A nanobody on the SCP2 domain of an archaeal protein

The surface covered by the binder in this example has two characters. Helices offer a greasy patch edged with charge, and the loops beside them carry acidic and basic side chains close together. The target is an SCP2 domain-containing protein from Archaea, and the binder is a nanobody, a single antibody domain that makes contact through three loops, CDR1, CDR2 and CDR3. Residues in both chains are numbered sequentially from the first one shown.

Target sequence: MIMEDEAERLLMVAVEKFHARVEEDKKLKEAVEGMNKEIRIQFRDDGSWGLTLSCGRLSPPRRAEDEGDITVITDTETLKGILDEELNPIVAYVRGRIKVRGKVEDLLALKALLK

Starting nanobody: QVQLQESGGGLVAAGGSLRLSCAASGNTLGIPRMGWYRQAPGKERELVASIARVVSIKYADSVKGRFTISRDNAKNTVYLAMASLKPEDTAVYYCAAYVRRGYDVDSGYYDSYIYWGQGTQVTVSS

This is the structural model for those sequences.
Amino acid sequence: MIMEDEAERLLMVAVEKFHARVEEDKKLKEAVEGMNKEIRIQFRDDGSWGLTLSCGRLSPPRRAEDEGDITVITDTETLKGILDEELNPIVAYVRGRIKVRGKVEDLLALKALLK
Amino acid sequence: QVQLQESGGGLVAAGGSLRLSCAASGNTLGIPRMGWYRQAPGKERELVASIARVVSIKYADSVKGRFTISRDNAKNTVYLAMASLKPEDTAVYYCAAYVRRGYDVDSGYYDSYIYWGQGTQVTVSS
Repeated sequence: MIMEDEAERLLMVAVEKFHARVEEDKKLKEAVEGMNKEIRIQFRDDGSWGLTLSCGRLSPPRRAEDEGDITVITDTETLKGILDEELNPIVAYVRGRIKVRGKVEDLLALKALLK
Repeated sequence: QVQLQESGGGLVAAGGSLRLSCAASGNTLGIPRMGWYRQAPGKERELVASIARVVSIKYADSVKGRFTISRDNAKNTVYLAMASLKPEDTAVYYCAAYVRRGYDVDSGYYDSYIYWGQGTQVTVSS
């Protein structure tokens, strides 16, 4: 019942942070306004979630089982650490705590968002 | 260097409330976590509560439901609202600020140096 509340809550926080960054950074805003992508977040310690990136905004998180356009595989502890700025996201990626699948062009766009 | 200025301690009757504040100053670029520890006479210093910048909050079991930690990131200030105080809560309360020094290349977690305040006395009378 309440177990899914944490993963959903973390994703809602991430969506809020994304929107705040987009409003602060005109280059980022312009980069994401043209994107229309289905994003999947697969948590190793929970389940799979979907987000729609459209018109420079992310949808609220929802359960989703398909691959989407971009798939991020991680766990809830890793996302917490990144959101709280206690975990270096580059090292997390290099060490396999985060895996990302998708077309090269989409992955390059995501790299800009992590900065 | 980070300097911590604590306030809000004092004497209060059992069942009462206090609010501690701690403002960080100096080289405060990116303090990921702040918190409160306490040390009662004859006991070791223990974590009471800590709060990260956005998501993570931790409480000692003995204070869950009675204490609330919060922070104002713009002011680099952490607060501890203490309610339903018990004589067992009597201690010197220390502010802590976790400042990044580097990171563990295997885990990716930042290593932290902990800056401590001078402490503020909280005394709960029965």

On the target, Leu10, Val13 and Leu83 form the greasy patch, with Asp84 at its edge. Glu85 and Glu86 supply negative charge, Arg95 and Arg97 positive charge, and Asn88 and Val91 lie between. In the starting model, the binder's CDR2 residues Val54 and Val55 cover the patch. Its Arg33 and Arg53 pair with Glu86 and Glu85, and its CDR3 runs along the rest, with Asp106 pairing with Arg95. Structures and affinity changes alike are computed, taken from a structure prediction model's view of each variant's interface; nothing here is measured. Each round edits the incumbent, the best design so far.

Round 1 places tyrosine in place of Ser56, in the binder's CDR2. The edit is expected to reduce affinity, so the incumbent stays. Ser56 hydrogen-bonds to the target's Asp84 through both its backbone and its side chain, whereas the model finds no placement for Tyr56 that it trusts. Tyrosine's much greater size is a likely reason.

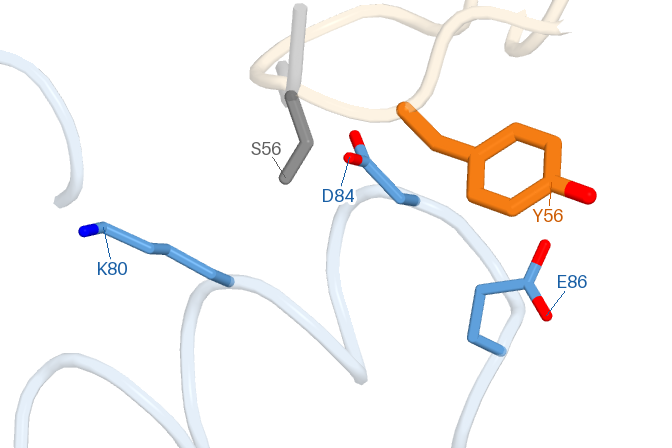
Tyrosine (orange) in place of the binder's Ser56 (gray), with the target's Lys80, Asp84 and Glu86 in blue. The close-ups each come from a single predicted structure, whose polar contacts are dashed; some don't hold up in repeat predictions, and the text doesn't count them.

Round 2 combines proline in place of Ser56 with aspartate in place of Tyr109, in CDR3. The pair is computed to be highly unfavorable and is dropped. Tyr109 packs on the target's Leu87 and Arg97 and hydrogen-bonds to Arg97; neither new residue is placed with confidence. Aspartate may suffer from lying near the acidic Glu86, but the two edits' effects cannot be separated.

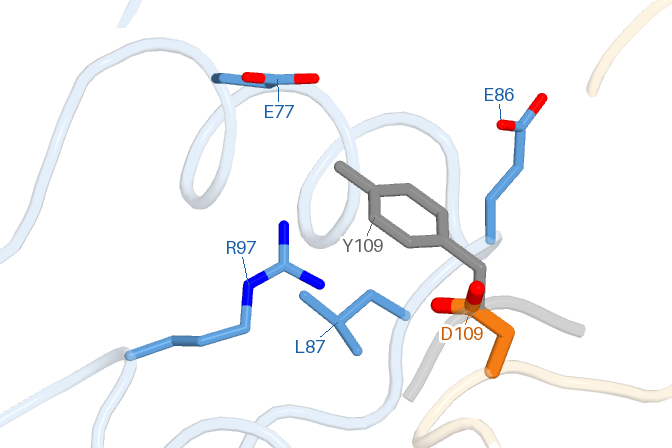
Aspartate in place of the binder's Tyr109, near the target's Glu77, Glu86, Leu87 and Arg97.

Round 3 puts phenylalanine in place of Tyr103, in CDR3. Affinity is expected to be about unchanged, and the incumbent is kept. Both aromatic rings pack on the target's Val91, which suggests that the tyrosine's hydroxyl group contributes little.

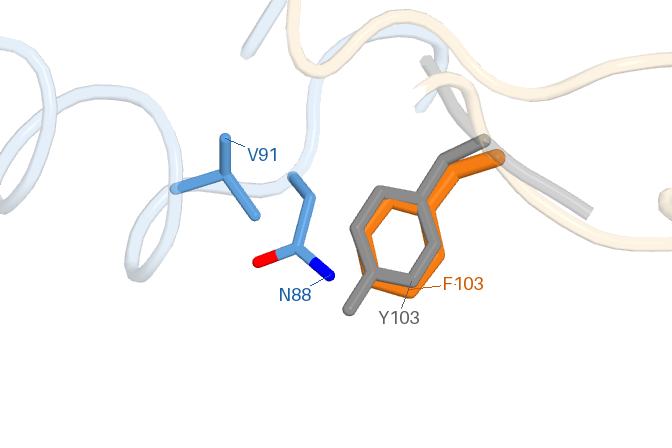
Phenylalanine in place of the binder's Tyr103, beside the target's Asn88 and Val91.

Round 4 tries valine in place of the same Tyr103. This edit is expected to enhance affinity, and Val103 is carried forward in a new incumbent. Val103 itself makes only light contact with the target's Asn88 and Val91. The gains lie elsewhere: the binder's Val55 now packs on Lys80, Tyr109 on Glu86, and Tyr110 hydrogen-bonds to Asn88. Perhaps the smaller side chain lets its neighbors settle closer.

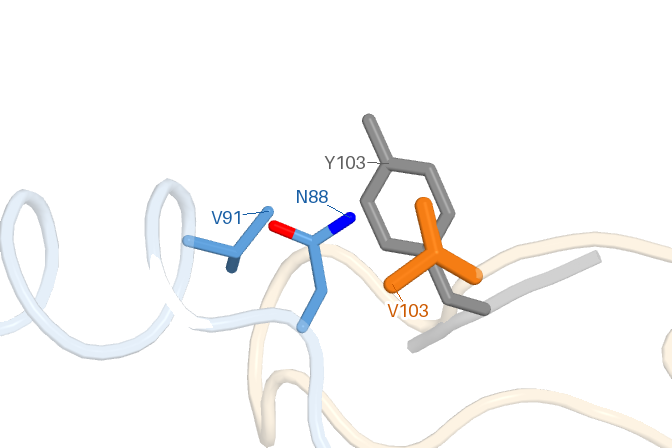
Valine in place of the binder's Tyr103, beside the target's Asn88 and Val91.

Round 5 pairs leucine in place of Val54 with asparagine in place of Gly108. Together they are expected to reduce affinity greatly, and neither is kept. Leu54 still packs on the target's Val13 and keeps its backbone hydrogen bond to Asp84, but exchanges Leu83 for Lys17. Asn108 keeps Gly108's backbone pairing with Asn88 and adds packing on Val91 and Arg95. Nearby, however, Asp106 loses its salt bridge with Arg95, Ser107 its backbone bond to Arg97, and Tyr110 its bond to Asn88. A side chain where glycine had none may disturb this stretch.

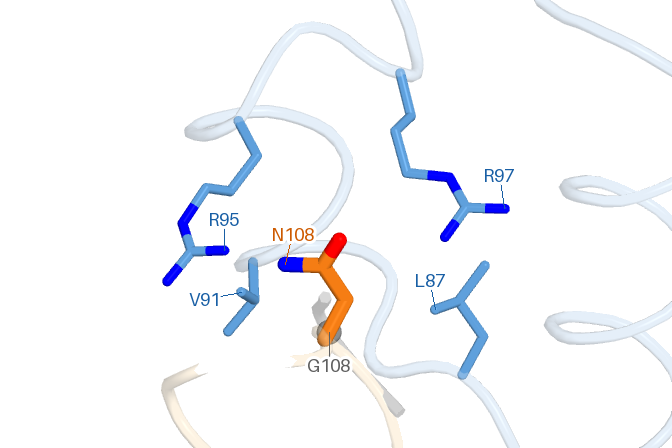
Asparagine in place of the binder's Gly108, near the target's Leu87, Val91, Arg95 and Arg97.

Round 6 joins tyrosine in place of Pro32, in CDR1, with glutamate in place of Gly108. The combination is computed to be strongly unfavorable, leaving the incumbent in place. Pro32 only grazes the target's Asp84, Glu85 and Glu86, while Gly108 pairs backbone to backbone with Asn88. Neither replacement has a dependable position. Added bulk at 108 may again be a problem, though Tyr32 could share the blame.

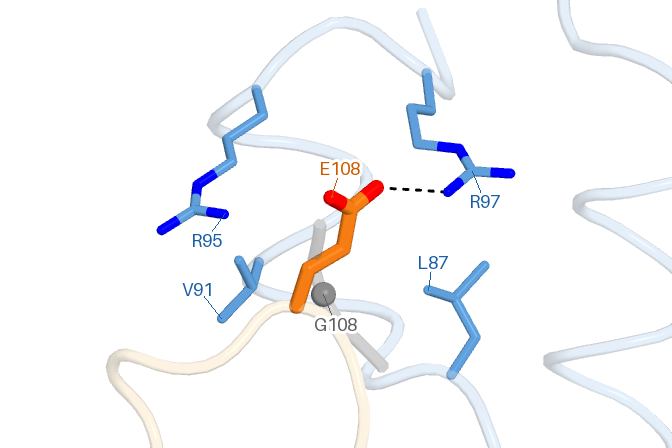
Glutamate in place of the binder's Gly108, near the target's Leu87, Val91, Arg95 and Arg97.

Round 7 places threonine in place of Ser107, in CDR3. The edit is computed to be neutral, and Ser107 stays. The backbone hydrogen bond to the target's Arg97 survives, as might be expected of a contact that does not use the side chain. Tyr109 loses its packing on Glu86, with no clear cost.

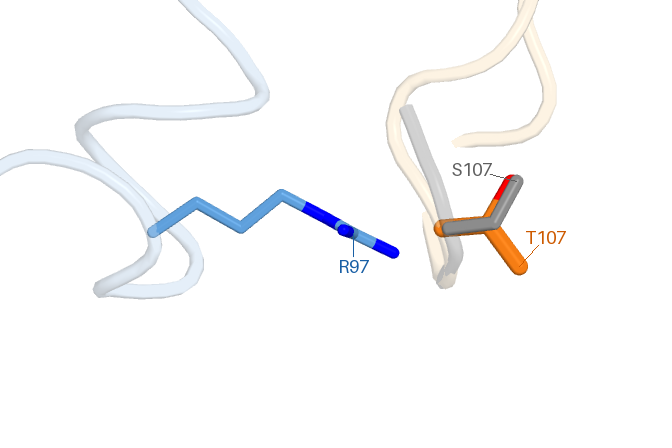
Threonine in place of the binder's Ser107, with the target's Arg97.

Round 8 brings methionine in place of Val54 and tyrosine in place of Asp104. Little change in affinity is expected, and the pair is not adopted. Met54 holds Val54's contacts with the target's Val13, Leu83 and Asp84 and adds packing on Asp84; Tyr104 packs on Val91, which Asp104 hardly reaches. Against this, the binder's Arg53 and Asp106 lose their salt bridges with Glu85 and Arg95. Gains and losses may roughly cancel.

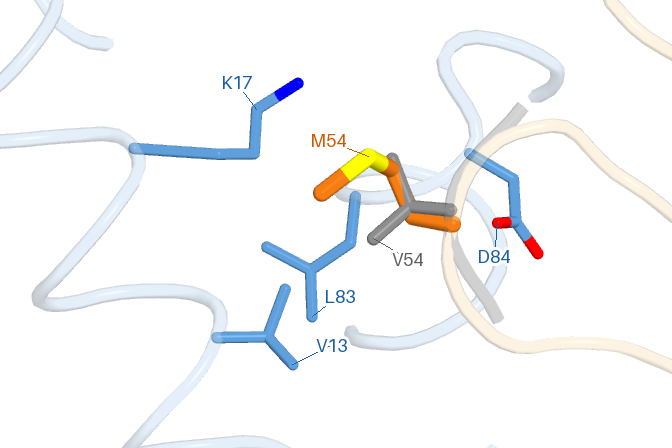
Methionine in place of the binder's Val54, near the target's Val13, Lys17, Leu83 and Asp84.

Round 9 sets aspartate in place of Arg53 and threonine in place of Tyr110. The pair is expected to cause a large loss of affinity and goes no further. Arg53 forms a salt bridge with the target's Glu85. Tyr110 packs across Glu85, Glu86, Leu87 and Asn88 and hydrogen-bonds to Glu86 and Asn88. No reliable pose replaces these contacts. Asp53 would bring negative charge toward an acid, and Thr110 lacks the broad aromatic ring; either could account for the loss.

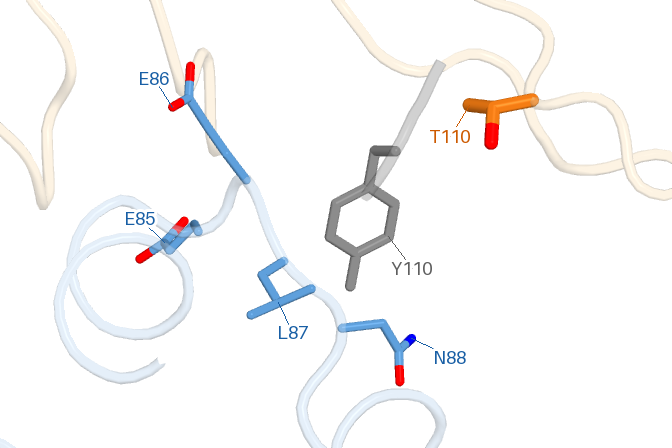
Threonine in place of the binder's Tyr110, laid onto the earlier design's pose, with the target's Glu85, Glu86, Leu87 and Asn88.

Round 10 pairs serine in place of Pro32 with leucine in place of Val54. Together they are computed to be favorable, and both enter the new incumbent. Ser32 touches the target as lightly as Pro32 did. Leu54 packs on Val13, Lys17 and Leu83 and keeps its backbone bond to Asp84; its larger greasy side chain may suit the patch. The gain comes despite the loss of Ser56's side-chain bond to Asp84, and it belongs to the pair.

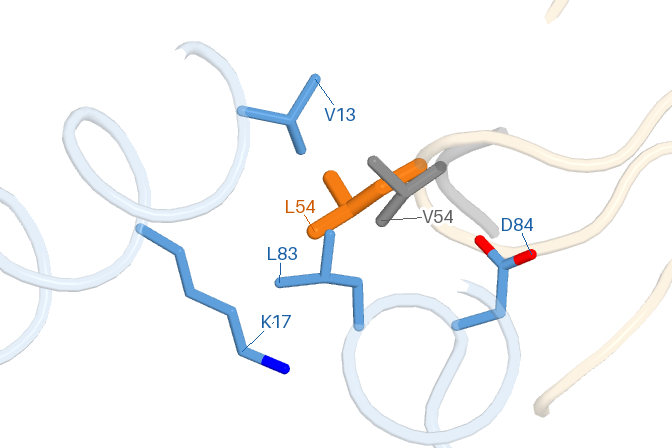
Leucine in place of the binder's Val54, near the target's Val13, Lys17, Leu83 and Asp84.

Round 11 tests threonine in place of Ser32 together with threonine in place of Val55. Affinity is expected to stay about level, so the incumbent stands. Thr55 gives up packing on the target's Val13 and Lys80 but keeps Leu10, Leu83 and the backbone bond to Asp84, and its side chain adds a hydrogen bond to Asp84. That polar contact may offset the lost packing.

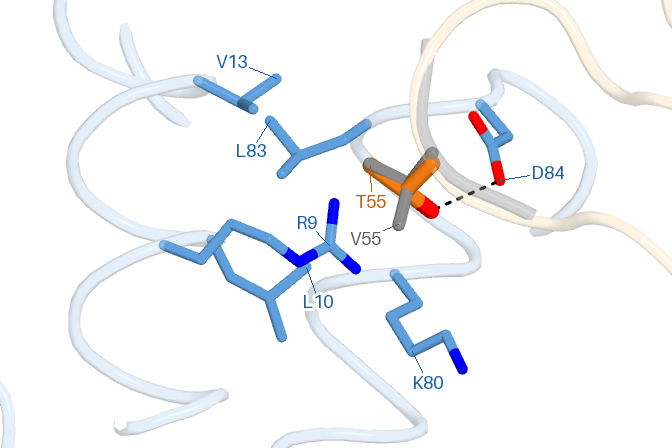
Threonine in place of the binder's Val55, near the target's Arg9, Leu10, Val13, Lys80, Leu83 and Asp84.

Round 12 introduces aspartate in place of Leu54 and leucine in place of Gly108. This pair is computed to be severely unfavorable and is discarded. The packing of Leu54 on the target's Val13, Lys17 and Leu83 has no trusted successor, nor has Gly108's pairing with Asn88. A charged side chain suits a greasy patch poorly, and Leu108 adds bulk; the round does not tell which matters more.

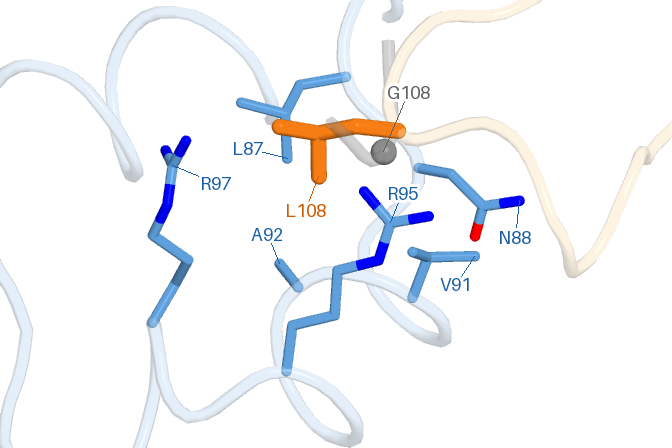
Leucine in place of the binder's Gly108, near the target's Leu87, Asn88, Val91, Ala92, Arg95 and Arg97.

Round 13 combines arginine in place of Val55 with phenylalanine in place of Val103. A large drop in affinity is expected, and both edits are left behind. Val55 packs on the target's Leu10, Val13, Lys80 and Leu83, and Val103 on Asn88; the model places neither substitute convincingly. Long, charged Arg55 is a plausible culprit on this greasy ground, but Phe103 cannot be excluded.

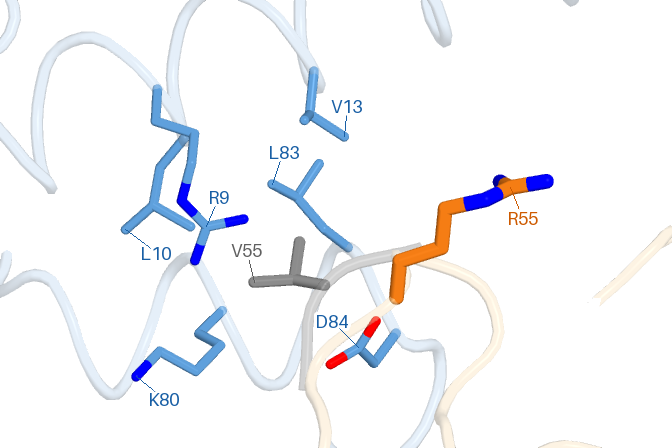
Arginine in place of the binder's Val55, laid onto the earlier design's pose, with the target's Arg9, Leu10, Val13, Lys80, Leu83 and Asp84.

Round 14 makes one edit, methionine in place of Arg33, in CDR1. It is expected to reduce affinity, and Arg33 remains. The salt bridge with the target's Glu86 shrinks to a glancing contact, since methionine has no charge to offer. New contacts from Val55 and Ser56 to Asp84 do not appear to make up for it.

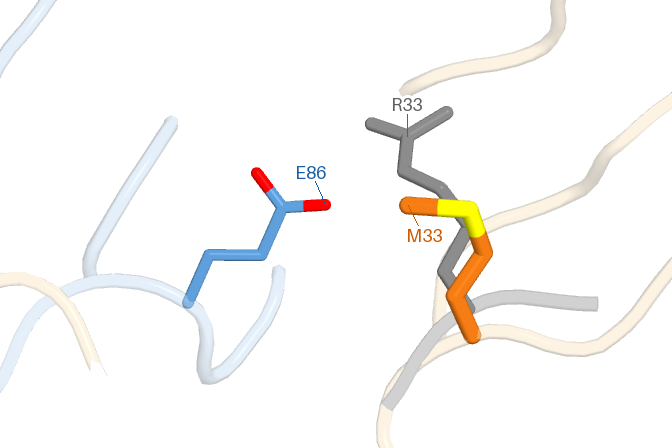
Methionine in place of the binder's Arg33, with the target's Glu86.

Round 15 places asparagine in place of Arg53 and aspartate in place of Arg100, in CDR3. The two are computed to be very unfavorable together, and the incumbent is unchanged. Both arginines pack on the target's Glu85 and form salt bridges with it, and Arg100's side chain also bonds to its backbone. Neither new residue settles into a credible pose. Losing positive charge beside Glu85 is the likely cost, with Asp100 even reversing it.

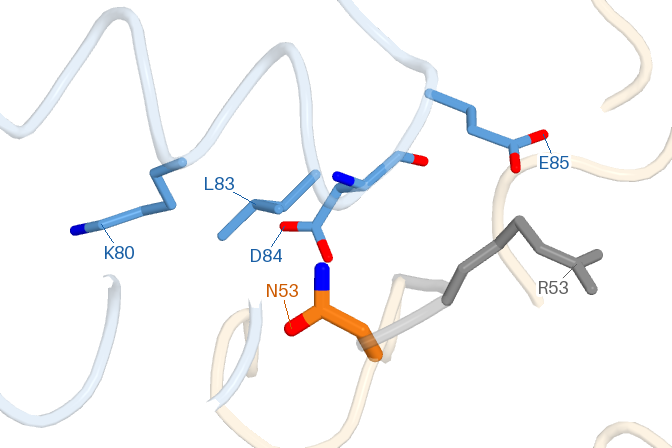
Asparagine in place of the binder's Arg53, laid onto the earlier design's pose, with the target's Lys80, Leu83, Asp84 and Glu85.

Round 16 joins glycine in place of Ala52, in CDR2, with arginine in place of Tyr109. The pair is expected to enhance affinity, and both edits are carried into a new incumbent. Gly52 only brushes the target's Asp84 and Glu86, where Ala52 packed on Asp84. Arg109 gives up Tyr109's packing on Leu87 for a salt bridge with Glu86, though it sits close to the like-charged Arg97. Arg53 gains a backbone bond to Asp84, and Ser56 regains its side-chain bond there. The new salt bridge may help, but the gain is shared with Gly52.

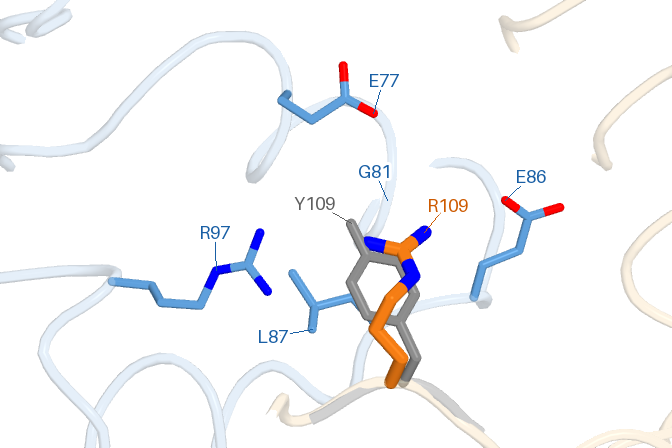
Arginine in place of the binder's Tyr109, near the target's Glu77, Gly81, Glu86, Leu87 and Arg97.

That is the last round, and its variant is the best overall. It differs from the start by Ser32, Gly52, Leu54, Val103 and Arg109, and its predicted affinity is much improved, although the modelled interface earns only moderate confidence.

Final nanobody: QVQLQESGGGLVAAGGSLRLSCAASGNTLGISRMGWYRQAPGKERELVASIGRLVSIKYADSVKGRFTISRDNAKNTVYLAMASLKPEDTAVYYCAAYVRRGVDVDSGRYDSYIYWGQGTQVTVSS

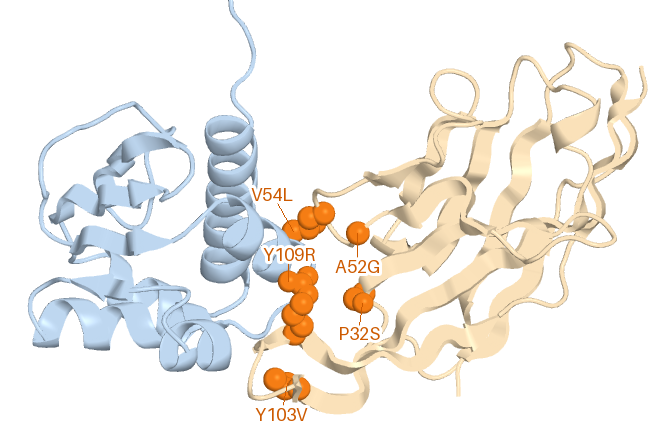
The whole final complex, target in pale blue and binder in pale orange, with the side chains that differ from the start as orange spheres.

What this target wants from a binder, as far as the predictions go, is grease over the helices and positive charge over the acidic loop. At positions 54 and 55, they favor uncharged side chains that pack on Leu10, Val13 and Leu83: leucine, valine or methionine at 54, valine or threonine at 55. Charged residues there appear only in pairs that fare far worse. Arginine is favored at 33, where a single edit shows its value against Glu86, and probably at 53 and 100, facing Glu85, though those were tested only in pairs. Arginine at 109 looks promising opposite Glu86, with the same caution.

Small residues matter too. Valine at 103 is favored over tyrosine in a direct comparison. Serine at 56 is preferred to tyrosine, and glycine at 108 looks important, since asparagine, glutamate and leucine there all belong to pairs with large predicted losses. Tyr110, with its broad contacts, seems worth keeping, as does Asp106 opposite Arg95, though no round edits it. What to avoid, then, is negative charge facing Glu85 and Glu86, charge over the greasy patch, and bulk where the binder's backbone runs close to the target.